The target is a DUF1033 domain-containing protein from Staphylococcaceae. Its binding site combines an aromatic patch flanked by acidic residues, a stretch rich in glutamate and cysteine, and a strand with backbone available for pairing.

Target sequence: MYQVAVLKADYEGWWLFEGWQEKLTDVRRFSSEEAMLDYYWELVESMMENFHSYQTGKYDLMAFYNACELEYCEECEEDLQIYYTPICLKNDVFLEVRKNMNI

The binder is a nanobody, which starts as: EVQLVESGGGLVQPGRSLTLSCAASGFISISQTVGWYRQAPGKQRELVAAIFIKLTNYADSVKGRFTISRDNAKNSIYLQMNSLRPEDTALYYCAIQPPISPGRRGGEPEFYWGQGTQVTVSS

This is the structural model for those sequences.
Amino acid sequence: MYQVAVLKADYEGWWLFEGWQEKLTDVRRFSSEEAMLDYYWELVESMMENFHSYQTGKYDLMAFYNACELEYCEECEEDLQIYYTPICLKNDVFLEVRKNMNI
Amino acid sequence: EVQLVESGGGLVQPGRSLTLSCAASGFISISQTVGWYRQAPGKQRELVAAIFIKLTNYADSVKGRFTISRDNAKNSIYLQMNSLRPEDTALYYCAIQPPISPGRRGGEPEFYWGQGTQVTVSS
């Protein structure tokens, strides 16, 4: 079972902090890795067009954000940036996807 | 600009404990992710533990044995290492993620890094 999901959090999704599984949205399921990867890259391309910006981090994951989309953090006493990080899973476990065409 | 100094490394026998400390020269918000990384000879640097506010992530090889924490009053970050094994031998680095800059696209954030502290686990 392969999946693509969007991790919505007040941190970049590549950190995979404990409890990250509860922050998954827009989950799509696939029977093959190829179908999952095709959807994943189409989703990434769409998000590059529809978000203000993104950061690239661990596992070559992309954390997309809109600069004004903030949520207040009482513990921090500050507003935090909301990030949307598309990720892949296999059998409910994070699956690292690496680009082999780009540096 | 923040400078980081790690301490607490040393030579210890397997099964023993060590506490690593990282002192930062400037203010660190709890909303800045802090991590401990390690690099063994001939290997790439790997994330050991990270903390964001109260949330943590650990490498599978250290989960249940290592604990990351921070003390904002002392501007310090810690790594408690219990049940040490020979494969934990490495140079350990403290790293802090800087705040994101508006308008930047596609780039990776530049981390602030310390010089590292050596941990050697050997009989």

Both chains are numbered sequentially, without an antibody numbering scheme. All structures and binding effects here are predictions, so experiments might tell a different story. Each candidate makes one swap in the reference, the best design so far.

## Candidate 1: I53M

Q: The binder's Ile53, in CDR2, rests against target Glu75 and Cys76. What does I53M do to predicted binding?

A: Decline. Methionine keeps both neighbours and reaches target Cys73, but its flexibility may cost more than the added contact returns. Isoleucine stays.

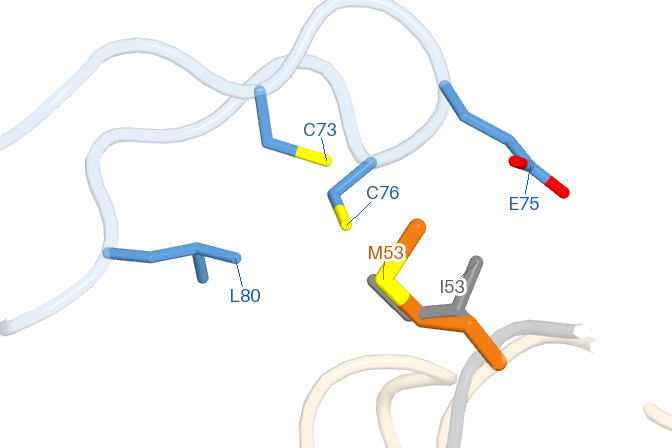
I53M, with the old side chain in gray, the new one in orange, and target Cys73, Glu75, Cys76 and Leu80 in blue. Here and below, any dashes link polar atoms that lie close in one sampled model; some don't hold up in repeat predictions, and the text doesn't count them.

## Candidate 2: G107F

Q: Gly107 in CDR3 shares a backbone hydrogen bond with target Thr56. Is G107F favourable for binding?

A: It is predicted to be neutral, and the reference stands. Phenylalanine loses the bond and only grazes target Tyr54 and Gln55, suggesting that this bond is dispensable.

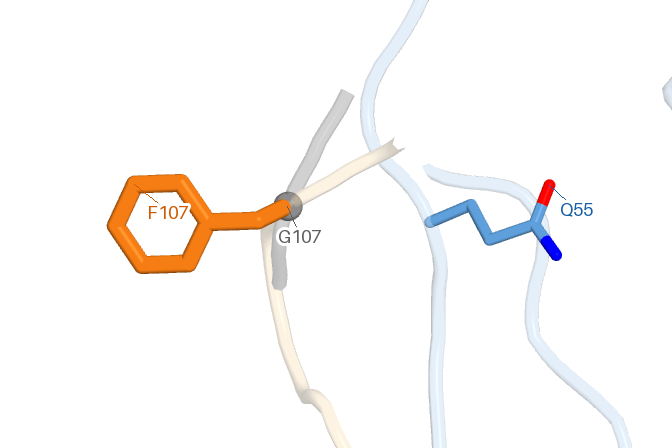
G107F beside target Gln55.

## Candidate 3: T56L

Q: The binder's own Thr56, in CDR2, pairs backbones with target Glu18 and also hydrogen-bonds to it through its side chain. Does T56L leave affinity intact?

A: Yes, predicted affinity holds, so the reference is unchanged. Leucine keeps just the backbone bond, which implies that the threonine hydroxyl adds little.

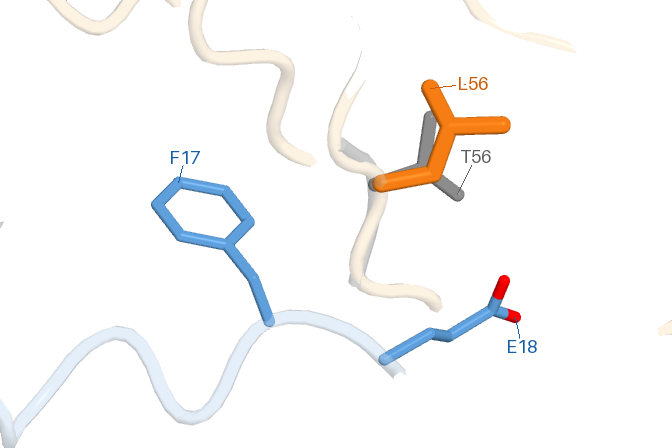
T56L beside target Phe17 and Glu18.

## Candidate 4: T33W

Q: Thr33 in CDR1 sits against target Trp15. How would you sum up the effect of T33W?

A: A steep decline in predicted binding, and the swap is dropped. The binder can no longer be placed reliably on the target, perhaps because there is no room for another bulky ring here.

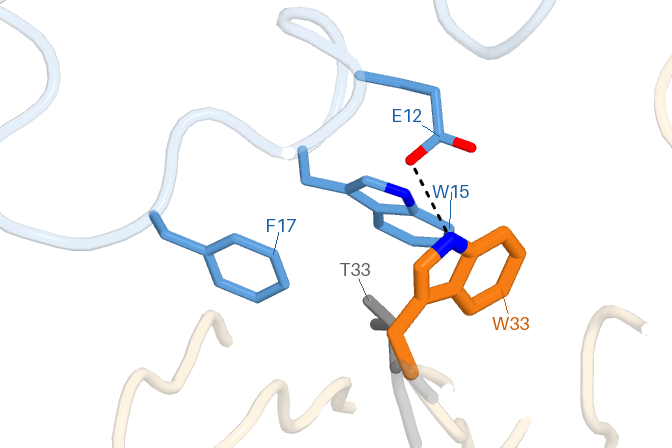
T33W with target Glu12, Trp15 and Phe17.

## Candidate 5: P109Y

Q: Pro109 in CDR3 brushes target Trp14, Gln55 and Thr56. Could you say whether P109Y helps?

A: It neither helps nor harms in the prediction. Tyrosine lies against target Trp14, Gly57 and Lys58 and pairs backbones with target Thr56. These richer contacts don't explain the flat result, and proline stays.

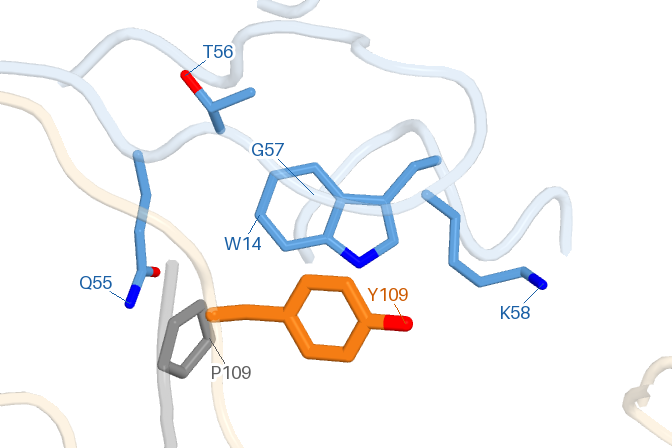
P109Y among target Trp14, Thr56, Gly57 and Lys58.

## Candidate 6: E108N

Q: Glu108 in CDR3 leans on target Thr56. Does affinity survive E108N?

A: Yes, computed affinity is about the same, and the reference stands. Asparagine only skims target Thr56 and Gly57, so neither the glutamate's charge nor its packing seems essential.

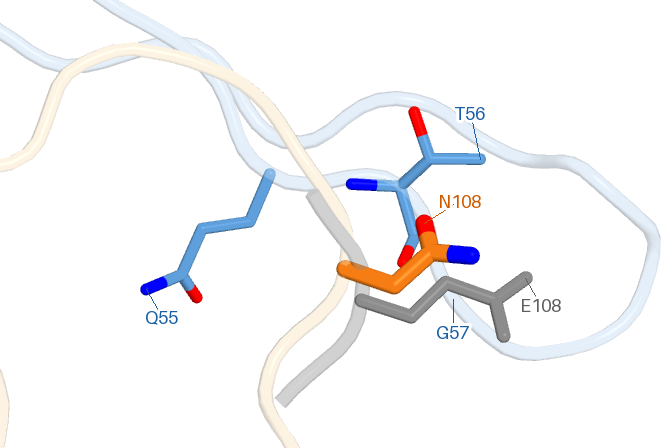
E108N near target Gln55, Thr56 and Gly57.

## Candidate 7: A50L

Q: Ala50 in CDR2 nestles against target Trp15 and Phe17. Which word describes the predicted effect of A50L?

A: Decline. Leucine touches the same rings, but binder Ile100 loses contact with target Tyr83. The extra bulk may nudge the binder out of position, and alanine is kept.

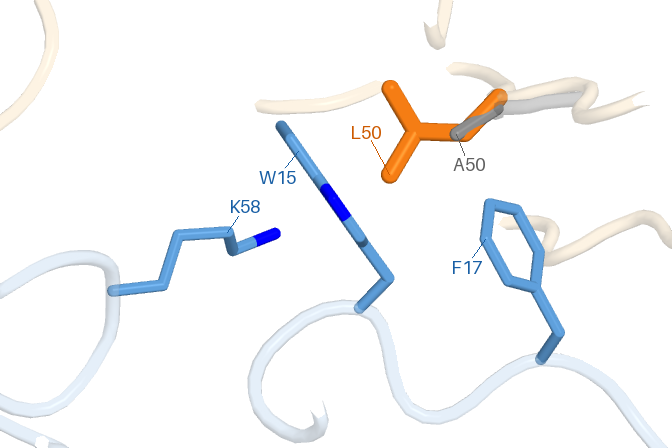
A50L with target Trp15, Phe17 and Lys58.

## Candidate 8: T56R

Q: Binder Thr56 holds target Glu18 through both backbone and side chain. Is T56R a favourable change?

A: It is neutral for modelled binding and is not adopted. Arginine keeps the backbone bond but forms no salt bridge with target Glu18, which binder Leu55 now touches. As with leucine, the side chain appears to matter little.

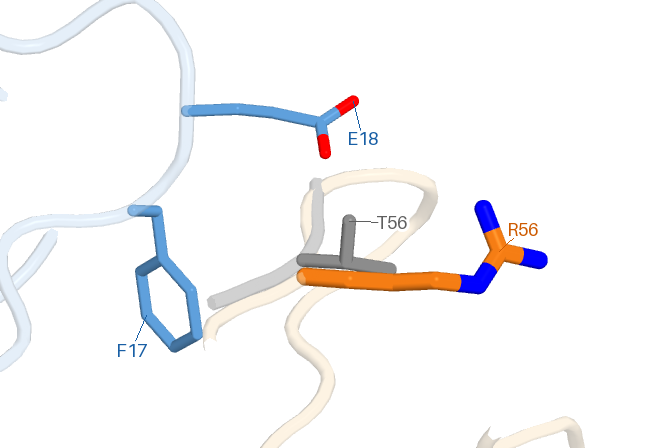
T56R beside target Phe17 and Glu18.

## Candidate 9: G107N

Q: Binder Gly107 pairs its backbone with target Thr56. Does G107N leave affinity intact?

A: Yes, expected affinity is intact, with no change of reference. Asparagine gives up the bond for a faint touch on the same residue. Like phenylalanine, it suggests that the loop can manage without this link.

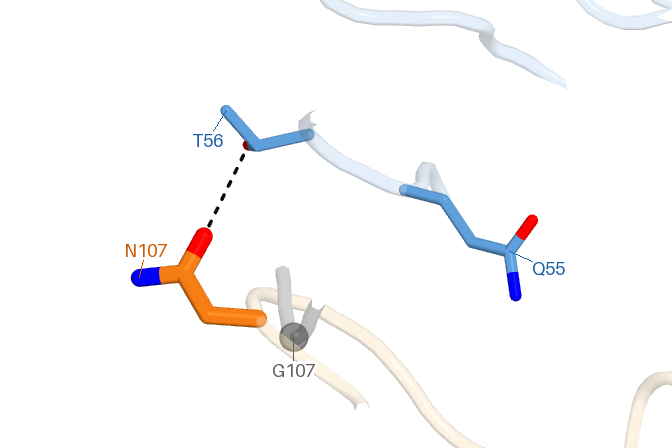
G107N near target Gln55 and Thr56.

## Candidate 10: I30S

Q: Ile30 in CDR1 lies against target Glu75 and Cys76. What is the predicted effect of I30S?

A: None. Serine keeps only a light touch on target Cys76. Gains elsewhere may compensate, including binder Gln97 settling against target Trp15 and binder Arg105 against target Tyr54. The reference stands.

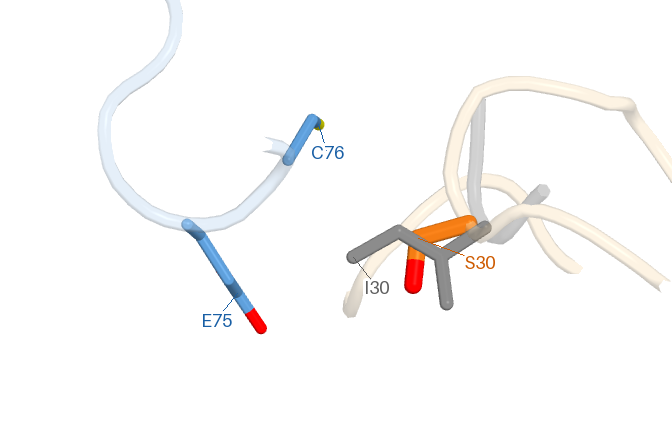
I30S beside target Glu75 and Cys76.

## Candidate 11: A50W

Q: Binder Ala50 meets the rings of target Trp15 and Phe17. Would you call A50W favourable?

A: No, it is predicted to be strongly unfavourable and is discarded. No convincing bound arrangement emerges. Together with the leucine result, this points to a tight space where the penalty grows with size.

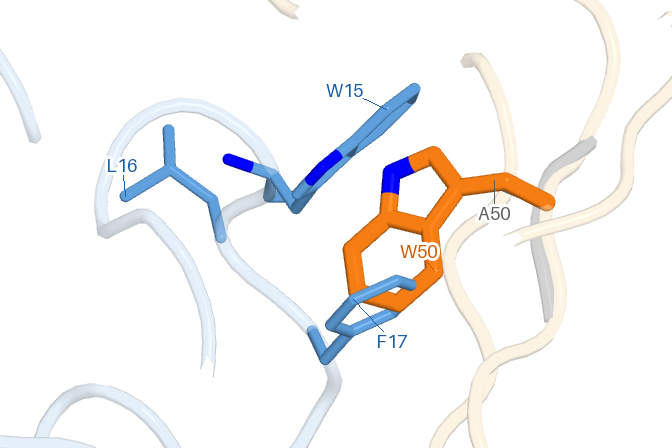
A50W laid onto the earlier design's pose, with target Trp15, Leu16 and Phe17.

## Candidate 12: F52K

Q: Phe52 in CDR2 presses against target Asp10, Tyr11 and Phe17. Does F52K leave affinity where it is?

A: No, predicted affinity rises sharply, and this candidate becomes the reference. Lysine still lies against target Phe17 and adds a hydrogen bond to the backbone of target Asp10. It probably suits this spot by offering a hydrocarbon stem to the ring and a positive tip to an acidic loop.

Binder Arg105 also gains contacts with target Met48 and Tyr54, but these appear with the neutral I30S too, so they are unlikely to be the main cause.

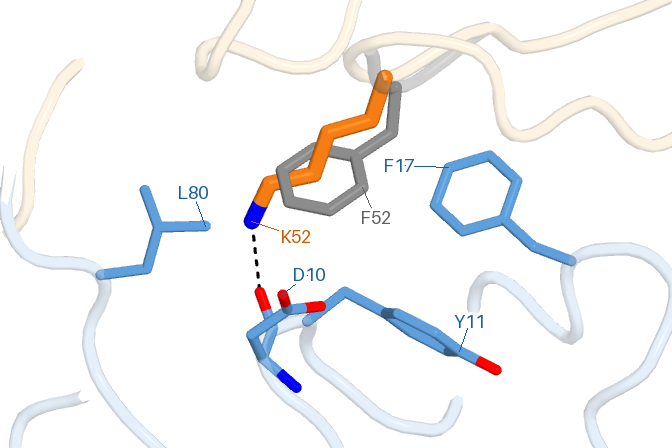
F52K among target Asp10, Tyr11, Phe17 and Leu80.

## Candidate 13: P102R

Q: Pro102 in CDR3 has no lasting contact with the target. What does P102R do to predicted binding?

A: Improvement. The swap joins F52K in the reference. Arginine finds no steady partner either, so contacts don't explain the gain. A freer loop or long-range attraction to the acidic target might contribute.

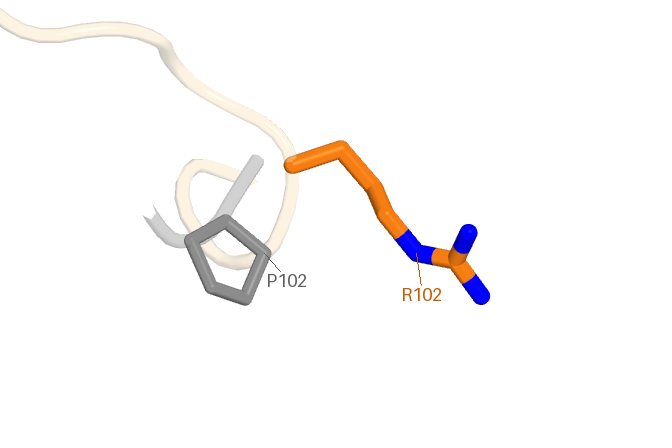
P102R, with the old binder laid onto the new pose and no target residue near enough to draw.

## Candidate 14: G106E

Q: The backbone of Gly106 in CDR3 hydrogen-bonds to target Tyr54 and Thr56. Is G106E favourable for binding?

A: No, computed binding is far worse, and glycine stays. Glutamate rests on target Tyr54 but loses those bonds. Binder Arg105 also lets go of target Met48 and Tyr54, and binder Asn57 loses its bond to target Leu16. The added side chain likely stops the loop from lying close along the strand.

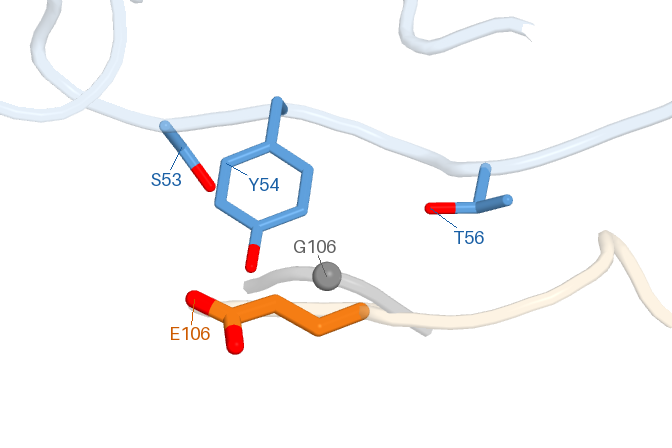
G106E beside target Ser53, Tyr54 and Thr56.

## Candidate 15: E108S

Q: Binder Glu108 still leans on target Thr56. Does E108S preserve affinity?

A: Yes, predicted affinity is much the same, and the reference stands. Serine trades the packing for a hydrogen bond to that residue's backbone. As asparagine suggests too, this position seems tolerant.

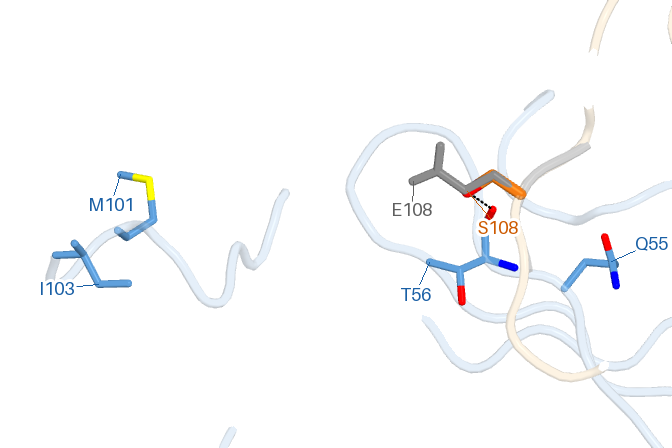
E108S with target Gln55, Thr56, Met101 and Ile103.

## Candidate 16: L55P

Q: Leu55 in CDR2 sits against target Tyr11 and Phe17. What verdict captures the predicted effect of L55P?

A: Decline. Proline keeps only the Phe17 contact, and binder Asn57 loses its bond to the backbone of target Leu16. The short, rigid ring probably covers less surface and distorts the loop. Leucine remains.

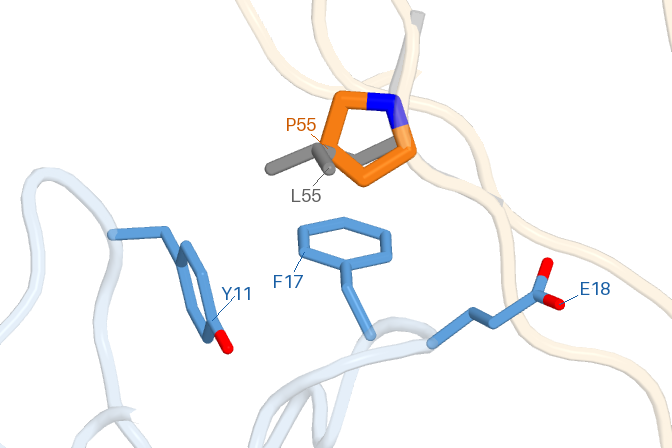
L55P near target Tyr11, Phe17 and Glu18.

## Candidate 17: R105K

Q: Arg105 in CDR3 hydrogen-bonds to the backbones of target Met48 and His52 and rests on target Tyr54. Could you say whether R105K is favourable?

A: It is predicted to be neutral, so arginine stays. Lysine exchanges those contacts for packing against target Ser53, suggesting that they are replaceable.

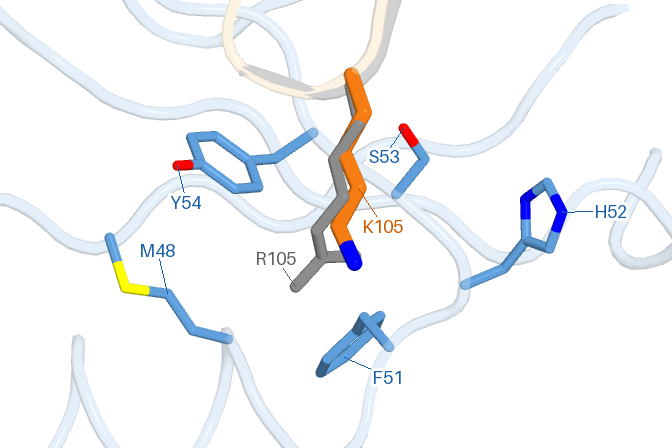
R105K among target Met48, His52, Ser53 and Tyr54.

## What this target wants

The best design carries F52K/P102R and is predicted to bind far better than the starting nanobody.

Final sequence: EVQLVESGGGLVQPGRSLTLSCAASGFISISQTVGWYRQAPGKQRELVAAIKIKLTNYADSVKGRFTISRDNAKNSIYLQMNSLRPEDTALYYCAIQPPISRGRRGGEPEFYWGQGTQVTVSS

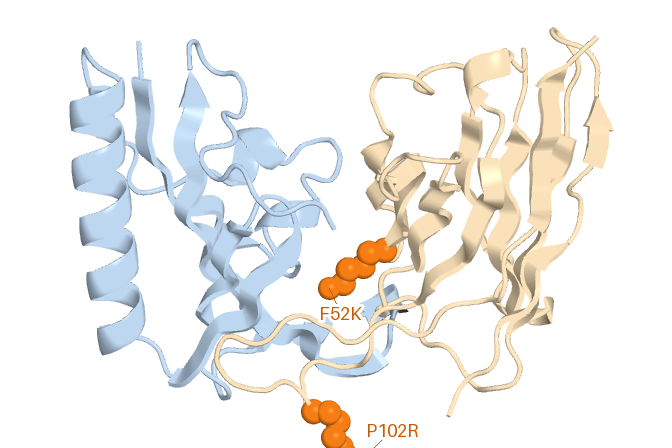
The final complex, with the target in pale blue, the binder in pale orange and the F52K/P102R side chains as orange spheres.

The predictions favour a close fit around target Tyr11, Trp15 and Phe17. On the binder, that means small side chains at Thr33 and Ala50, a hydrophobic Leu55, and a long, positive Lys52 reaching the acidic loop. Against target Glu75 and Cys76, the binder's branched Ile53 is preferred to methionine.

In CDR3, they favour Gly106 for pairing with the target strand and arginine over proline at 102, despite its lack of a steady contact. Binder positions 30, 56, 105 and 107 to 109 tolerate the swaps tried, without clear benefit. The changes to avoid, on these predictions, are bulk at 33 or 50, proline at 55 and glutamate at 106.